A minibinder against a Deltaproteobacteria helix-turn-helix transcriptional regulator

The starting design was a 63-residue minibinder that laid two helices against the C-terminal region of a helix-turn-helix transcriptional regulator from a Deltaproteobacteria bacterium.

Target sequence: MEPKDFVRAVAGRLRALRDATGLSQRQLAERAGMQICEISRIETLARSPTLHTLSRLAAGLGLRLEDMLNTDEDPKLTVLLGRLRRATPEQQHQALQRVLAEVNRAK

Starting binder sequence: SSSDREEIVNILETLLKALFKKYLEEIFEGMEAEDEEALEKAEAKLERLVKAAEDPVEEPEEQ

The predicted pose of the binder on its target:
Amino acid sequence: MEPKDFVRAVAGRLRALRDATGLSQRQLAERAGMQICEISRIETLARSPTLHTLSRLAAGLGLRLEDMLNTDEDPKLTVLLGRLRRATPEQQHQALQRVLAEVNRAK
Amino acid sequence: SSSDREEIVNILETLLKALFKKYLEEIFEGMEAEDEEALEKAEAKLERLVKAAEDPVEEPEEQ
């Protein structure tokens, strides 16, 4: 795979993850400590981000760098898993119980 | 302790990844077959799965 193709995939994933979290470019910029124009340039392929920049963006989305780079995973699933990882133990247990109940209903 | 918490999170991630993939495949299959009933059922399953996994915002005790 050419580097240009991967950069395009990551730019698309950044936008999809930001949309799935419900954040504007401005809100993400504030969380990541970046200028809004930097995010716009990355999303429109006007700038290739460094790994450091991607790590800051991932943290701003509440995700890990590997979540940002996993371009084959559905963005909504990625965001959901990130929220679950950050949840309290009580919330995680409750989520497990609700998911197990849903599995039993979906027969 | 922290090992037990990691197990719960791992189980959740494994289940969600498997079910998300399964329901997305059912959605795709319903679209390809032009089977509106199957598509609606698969979309409802995915929506319920996402809702089940999301924690409701729990307000403070003063609520």

All structures and binding outcomes here were computed predictions, and nothing was measured at the bench. Every residue numbered 73 or higher belongs to the target.

The binder's first helix set I8, V9, L12, L15, L16 and L19 against a largely hydrophobic target surface that included L80, L81, Q92, L96, V99, L100 and V103. Its R5 hydrogen-bonded to target Q92 and the A87 backbone, and E13 formed a salt bridge with R85. From the second helix, R48 paired with target E102 and E54 with R83. Each candidate was made from the best design so far, called the parent, and compared with it.

The K17R/F20H/V50F variant was a keeper, predicted to bind better than the start. In the first helix, R17 kept the lysine's contact with target L81 and added a salt bridge to E73. F20 had rested against target D74, K76 and L77; histidine gave up K76 but could hydrogen-bond to D74. In the second helix, V50 had only grazed target L80, whereas the larger F50 lay against K76, L77 and L80. Binder A52 lost touch with V99. Any of the changes could have contributed, and all three passed into the new parent.

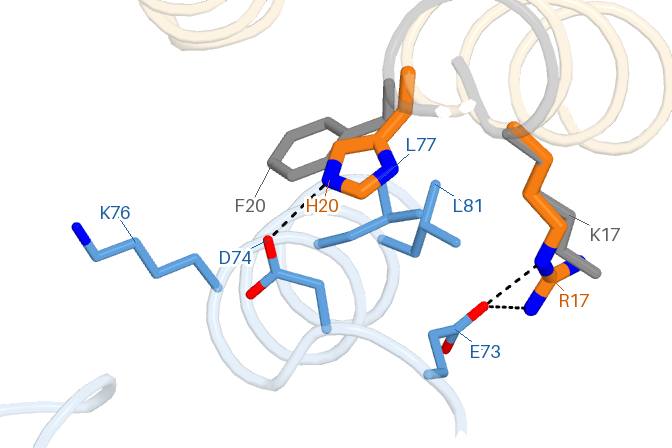
K17R and F20H near target E73, D74, K76, L77 and L81, with old side chains in gray, new ones in orange and target residues in blue. Each close-up shows one of several predicted models, with close polar atoms joined by dashes; the text goes by what most predictions agree on, which may be fewer bonds.

D55A could be called neutral for predicted binding. This second-helix aspartate had only brushed target Q91 and R98, and alanine still brushed R98, so there was probably little to lose. The parent kept D55.

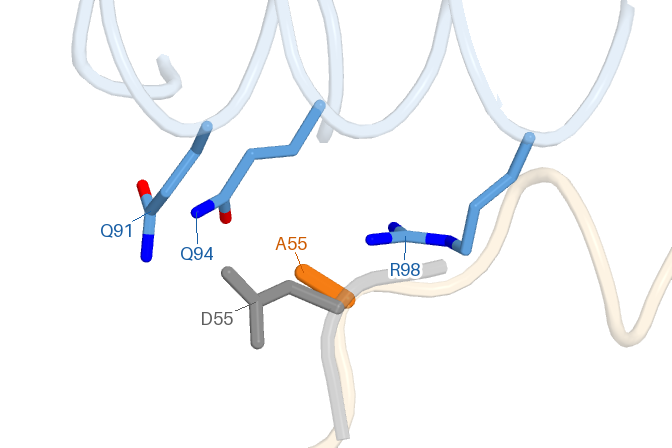
D55A with target Q91, Q94 and R98.

Within the binder, I8T/F50L/A52E decreased the predicted affinity and was discarded. I8 had sat against target Q92, but the smaller, more polar threonine scarcely reached Q92 or L96. L50 held target K76 and L77 while losing L80. E52 made no lasting contact, where alanine had both touched target R98 and hydrogen-bonded to it through the backbone. The first helix gained contacts with target E102 and A106, while binder E54 lost its backbone bond to R98. Thinner packing may have been the cost, though no single change could be blamed.

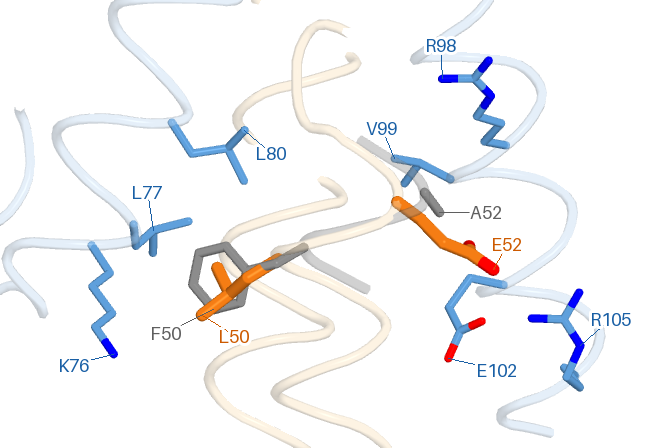
F50L and A52E with target K76, L77, L80, R98 and E102.

The bottom line on E61D was that modelled binding was unaffected. Neither acid made a persistent target contact from this spot in the binder's tail, and the parent stayed as it was.

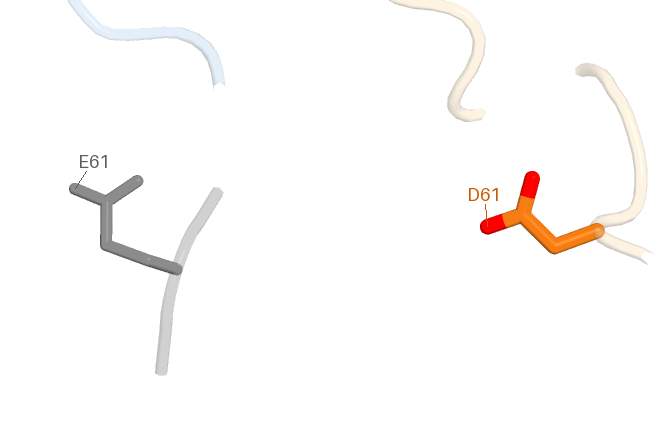
E61D, with the old binder overlaid on the new pose and no target residue near enough to draw.

With L15I/R17Q/E58K, predicted binding deteriorated sharply against the parent. The candidate could not be placed reliably, leaving only the old contacts as clues. L15 had nestled against target V99 and L100, R17 had paired with E73, and E58 in the tail had skimmed Q91. Losing the charge at 17 or fitting a β-branched residue at 15 could have been responsible.

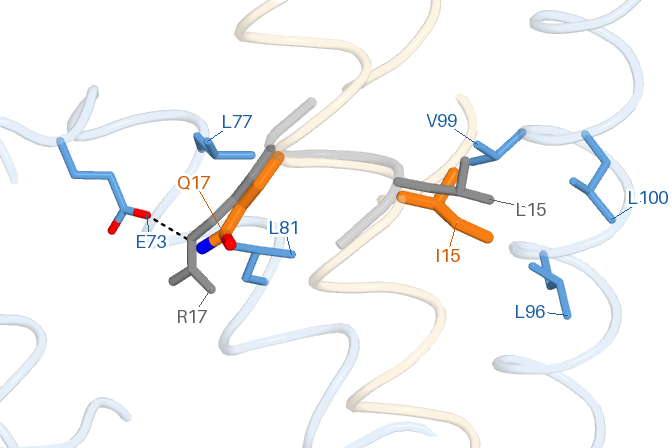
R17Q and L15I with target E73, L81, V99 and L100.

The R17M/L49F/K51E variant was one to drop, with far worse predicted binding and no trustworthy arrangement on the target. Methionine could not have kept the salt bridge to target E73. In the second helix, L49 had lightly touched target V99 and E102, and a phenyl ring may have been too bulky there. K51 had no regular target partner, so the contacts said nothing about its charge reversal.

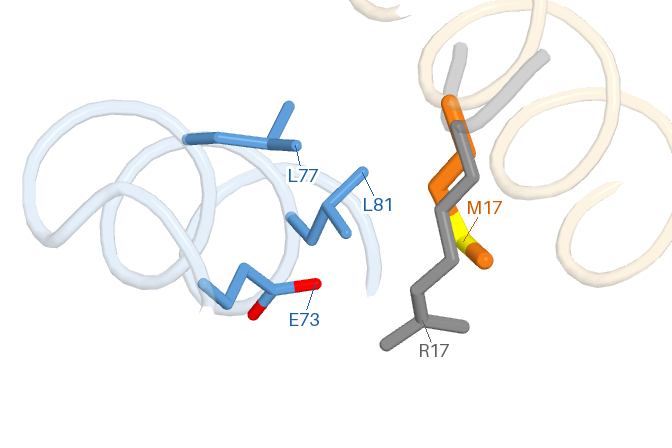
R17M with target E73, L77 and L81.

V57E/E61H counted as neutral for computed binding and was not kept. Position 57, at the end of the second helix, and position 61, in the tail, had no stable hold on the target before or after.

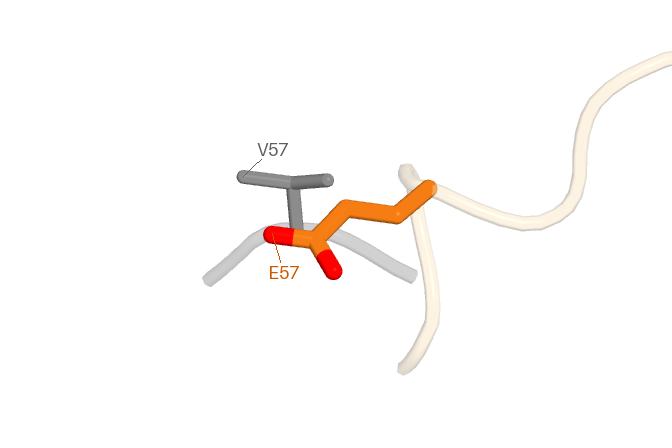
V57E, with the old binder superimposed on the new pose and no target residue within drawing range.

The D55K change left the binder's expected affinity about the same. In place of the aspartate's faint contacts, K55 made a backbone hydrogen bond to target R98, while neighbouring E54 lost its own. This looked like an even exchange, and D55 stayed.

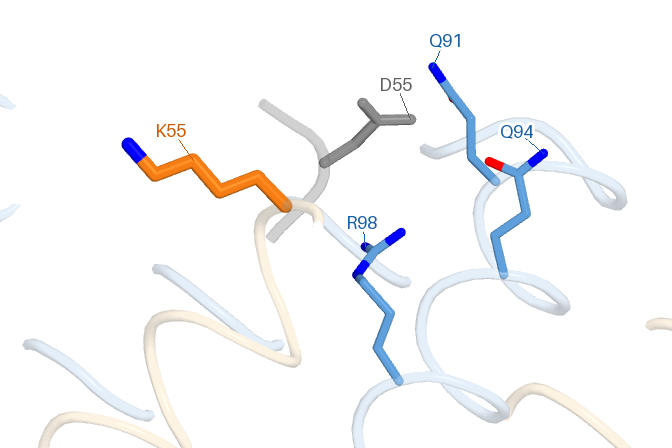
D55K with target Q91, Q94 and R98.

The verdict on R17I/Y23E/A53I was much poorer predicted binding, without a dependable model of the complex. Isoleucine at 17 removed the charge that had paired with target E73. Y23, in the first helix, had only just reached target A106, while A53 in the second had tucked against L80, where a branched side chain might not fit. These effects could not be separated.

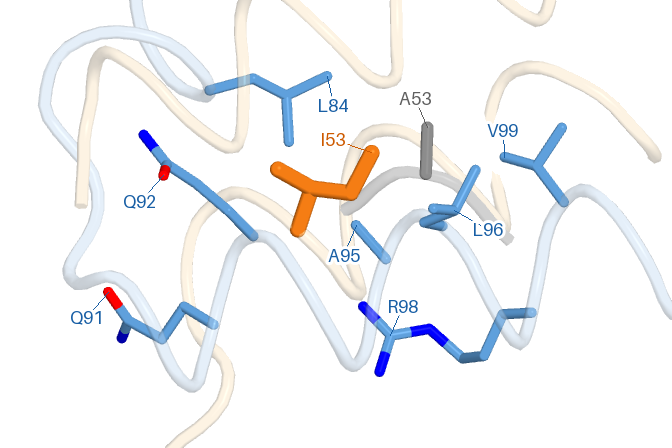
A53I, laid onto the earlier design's pose, with target L84, Q91, A95, R98 and V99.

For V9H/R48Y/E54Y, modelled binding fell below the parent's. V9 had touched target Q92, whereas H9 lay against L84 and R85, and binder E13 lost its salt bridge to R85. Y48 still touched target E102 and Y54 hydrogen-bonded to R83, but neutral tyrosines could not preserve the salt bridges to those residues. Binder F50 also left L80. The lost charge pairs plausibly outweighed the new contacts made by binder L16, L19 and Y23.

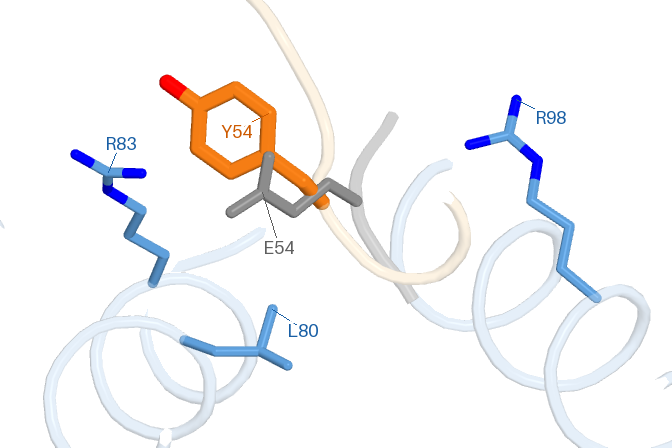
E54Y with target L80, R83 and R98.

The E13Q/Y23V/A52D variant was dropped, as it was predicted to bind far worse. Its placement was too uncertain to yield contacts. Q13 lacked the charge that had paired with target R85, valine shortened a side chain that had grazed A106, and aspartate, a poor helix former, replaced the alanine beside target R98. Weaker charge pairing and less stable helices were both possible causes.

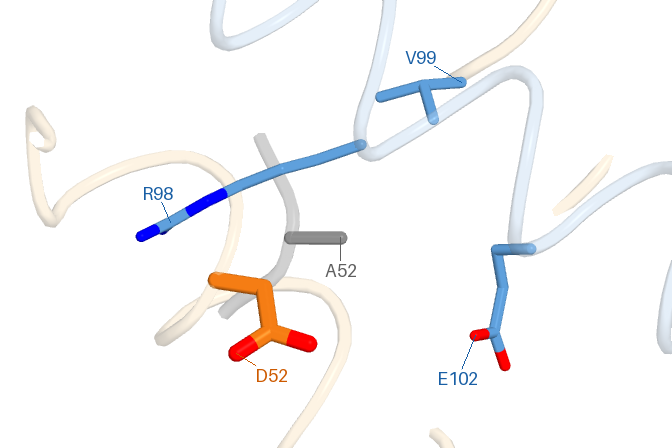
A52D with target R98, V99 and E102.

R17W was a loser for predicted binding, by a wide margin. Arginine had bridged to target E73 and lain along L81, but tryptophan found no consistent partner. The binder shifted on the target, and its A52 lost the backbone bond to R98. Coming alone, this change suggested that position 17 suited a flexible, positively charged side chain, in line with the poor showing of the candidates carrying Q17, M17 or I17.

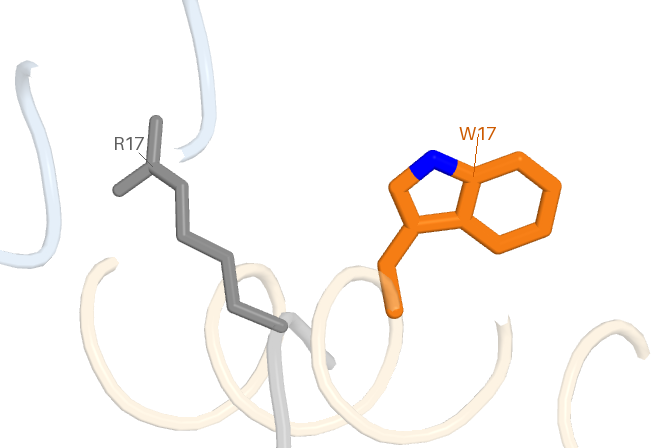
R17W, with the old binder overlaid on the new pose and no target residue close enough to show.

Within the binder, V57I increased the predicted affinity. Valine had made no sustained contact, but isoleucine, longer by a carbon, reached target R83, L84 and Q91. Nearby, binder D55 gained a salt bridge to R98, P56 a backbone hydrogen bond to Q91, and L49 contact with E102, while A52 and E54 lost their backbone bonds to R98. Since glutamate at 57 had brought no evident benefit, the gain probably reflected hydrophobic reach more than length alone. This candidate became the parent.

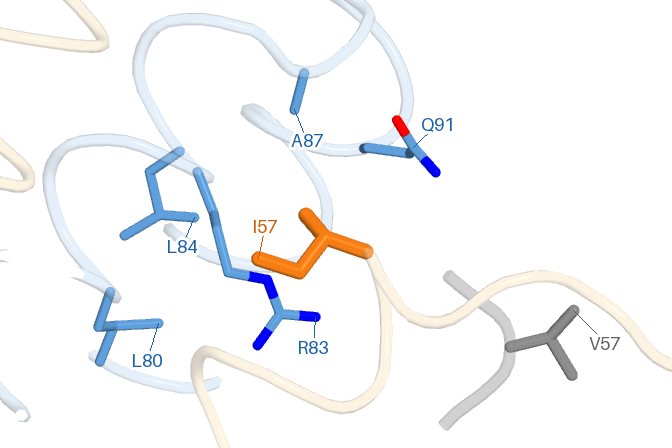
V57I, with the old binder laid onto the new pose, beside target L80, R83, L84, A87 and Q91.

The upshot of R48A/L49R/E54M was far poorer computed binding, with no convincing docked position. Alanine and methionine removed the charges that had paired with target E102 and R83, and arginine replaced a leucine that had rested against E102. As with the earlier tyrosines at 48 and 54, lost salt bridges were a plausible cause, though L49R may have contributed.

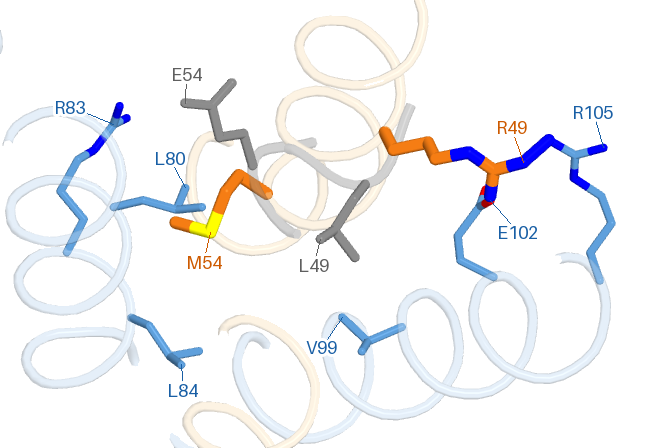
E54M and L49R with target L80, R83, V99 and E102.

With I11L/A52E, predicted binding improved over the parent, and both changes were carried forward. In the first helix, I11 had hardly met target L96, while leucine settled against it. E52 retained the alanine's contact with target R98 and added a salt bridge, and binder Y23 gained a hydrogen bond to E102. Neither change was tested alone. A52E had found no partner in the earlier I8T/F50L/A52E candidate, so its contribution seemed to depend on the surrounding sequence.

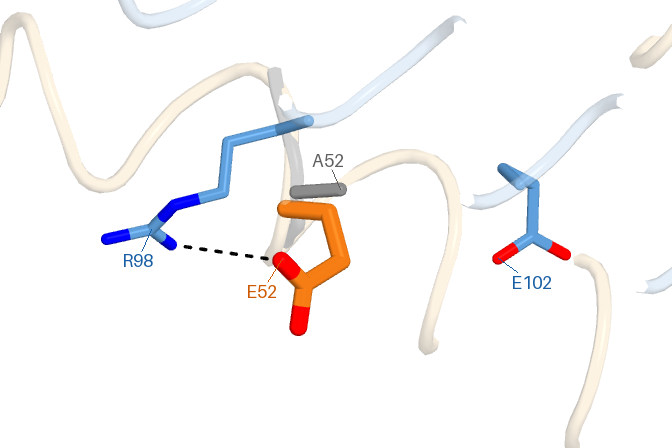
A52E with target R98 and E102.

The V9M/L12I variant was set aside for weaker predicted binding. M9 kept contact with target R85 but traded Q92 for L84. L12 had spanned target Q92, A95, L96 and V99, whereas isoleucine reached only Q92 and L96. Binder E52 also lost its packing against R98. Branching closer to the backbone may have left the site at 12 underfilled, although M9 could have shared the blame.

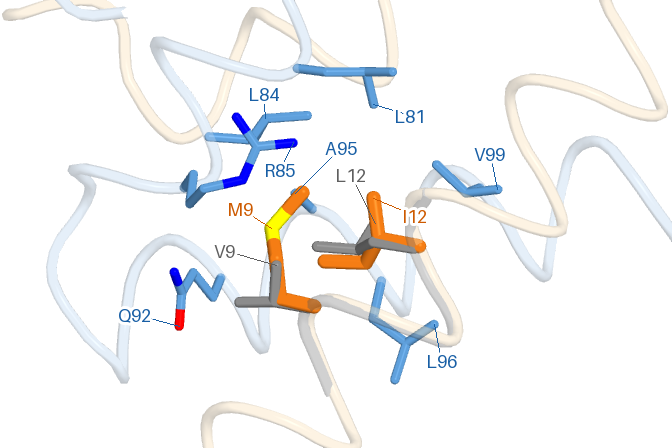
L12I and V9M with target L84, R85, Q92, A95, L96 and V99.

The best design overall carried I11L/K17R/F20H/V50F/A52E/V57I. It was predicted to bind far better than the start, and its interface was modelled with confidence.

Final binder sequence: SSSDREEIVNLLETLLRALHKKYLEEIFEGMEAEDEEALEKAEAKLERLFKEAEDPIEEPEEQ

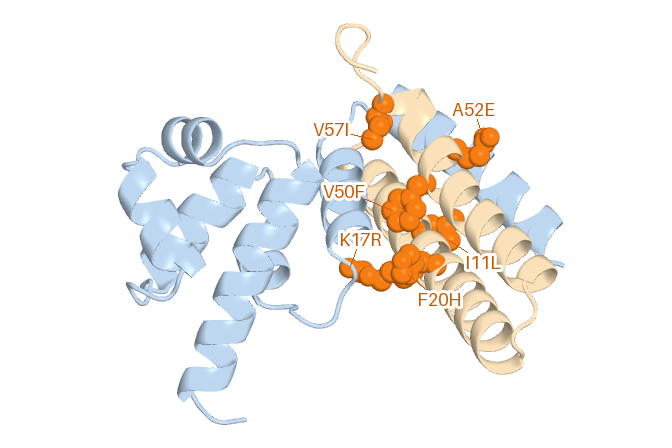
The whole final complex, with the target in pale blue, the binder in pale orange and side chains that differ from the start as orange spheres.

Against this target, the predictions favored a hydrophobic core edged with complementary charges. On the binder's first helix, that meant I8, V9 and leucines at 11, 12, 15, 16 and 19 covering target L81 and the stretch from Q92 to V103. On the second, it meant an aromatic ring at 50 against target K76, L77 and L80, a small residue at 53, and isoleucine at 57 reaching L84. Of the retained changes, only V57I was shown to help by itself.

Around that core, the favored design had arginines at 17 and 48 facing target E73 and E102, and acids at 13 for R85, 54 for R83, and 52 and 55 for R98. Binder R5, H20 and Y23 supplied hydrogen bonds to target Q92, D74 and E102, respectively. The predictions most directly disfavored tryptophan at 17. Less certainly, because the changes came in groups, they argued against removing the charge at 13, 17, 48 or 54, shrinking 8 or 50, and placing β-branched residues at 12, 15 or 53. Changes at 61 made little difference, as did those at 55, though the latter were tried only before D55 had formed its salt bridge.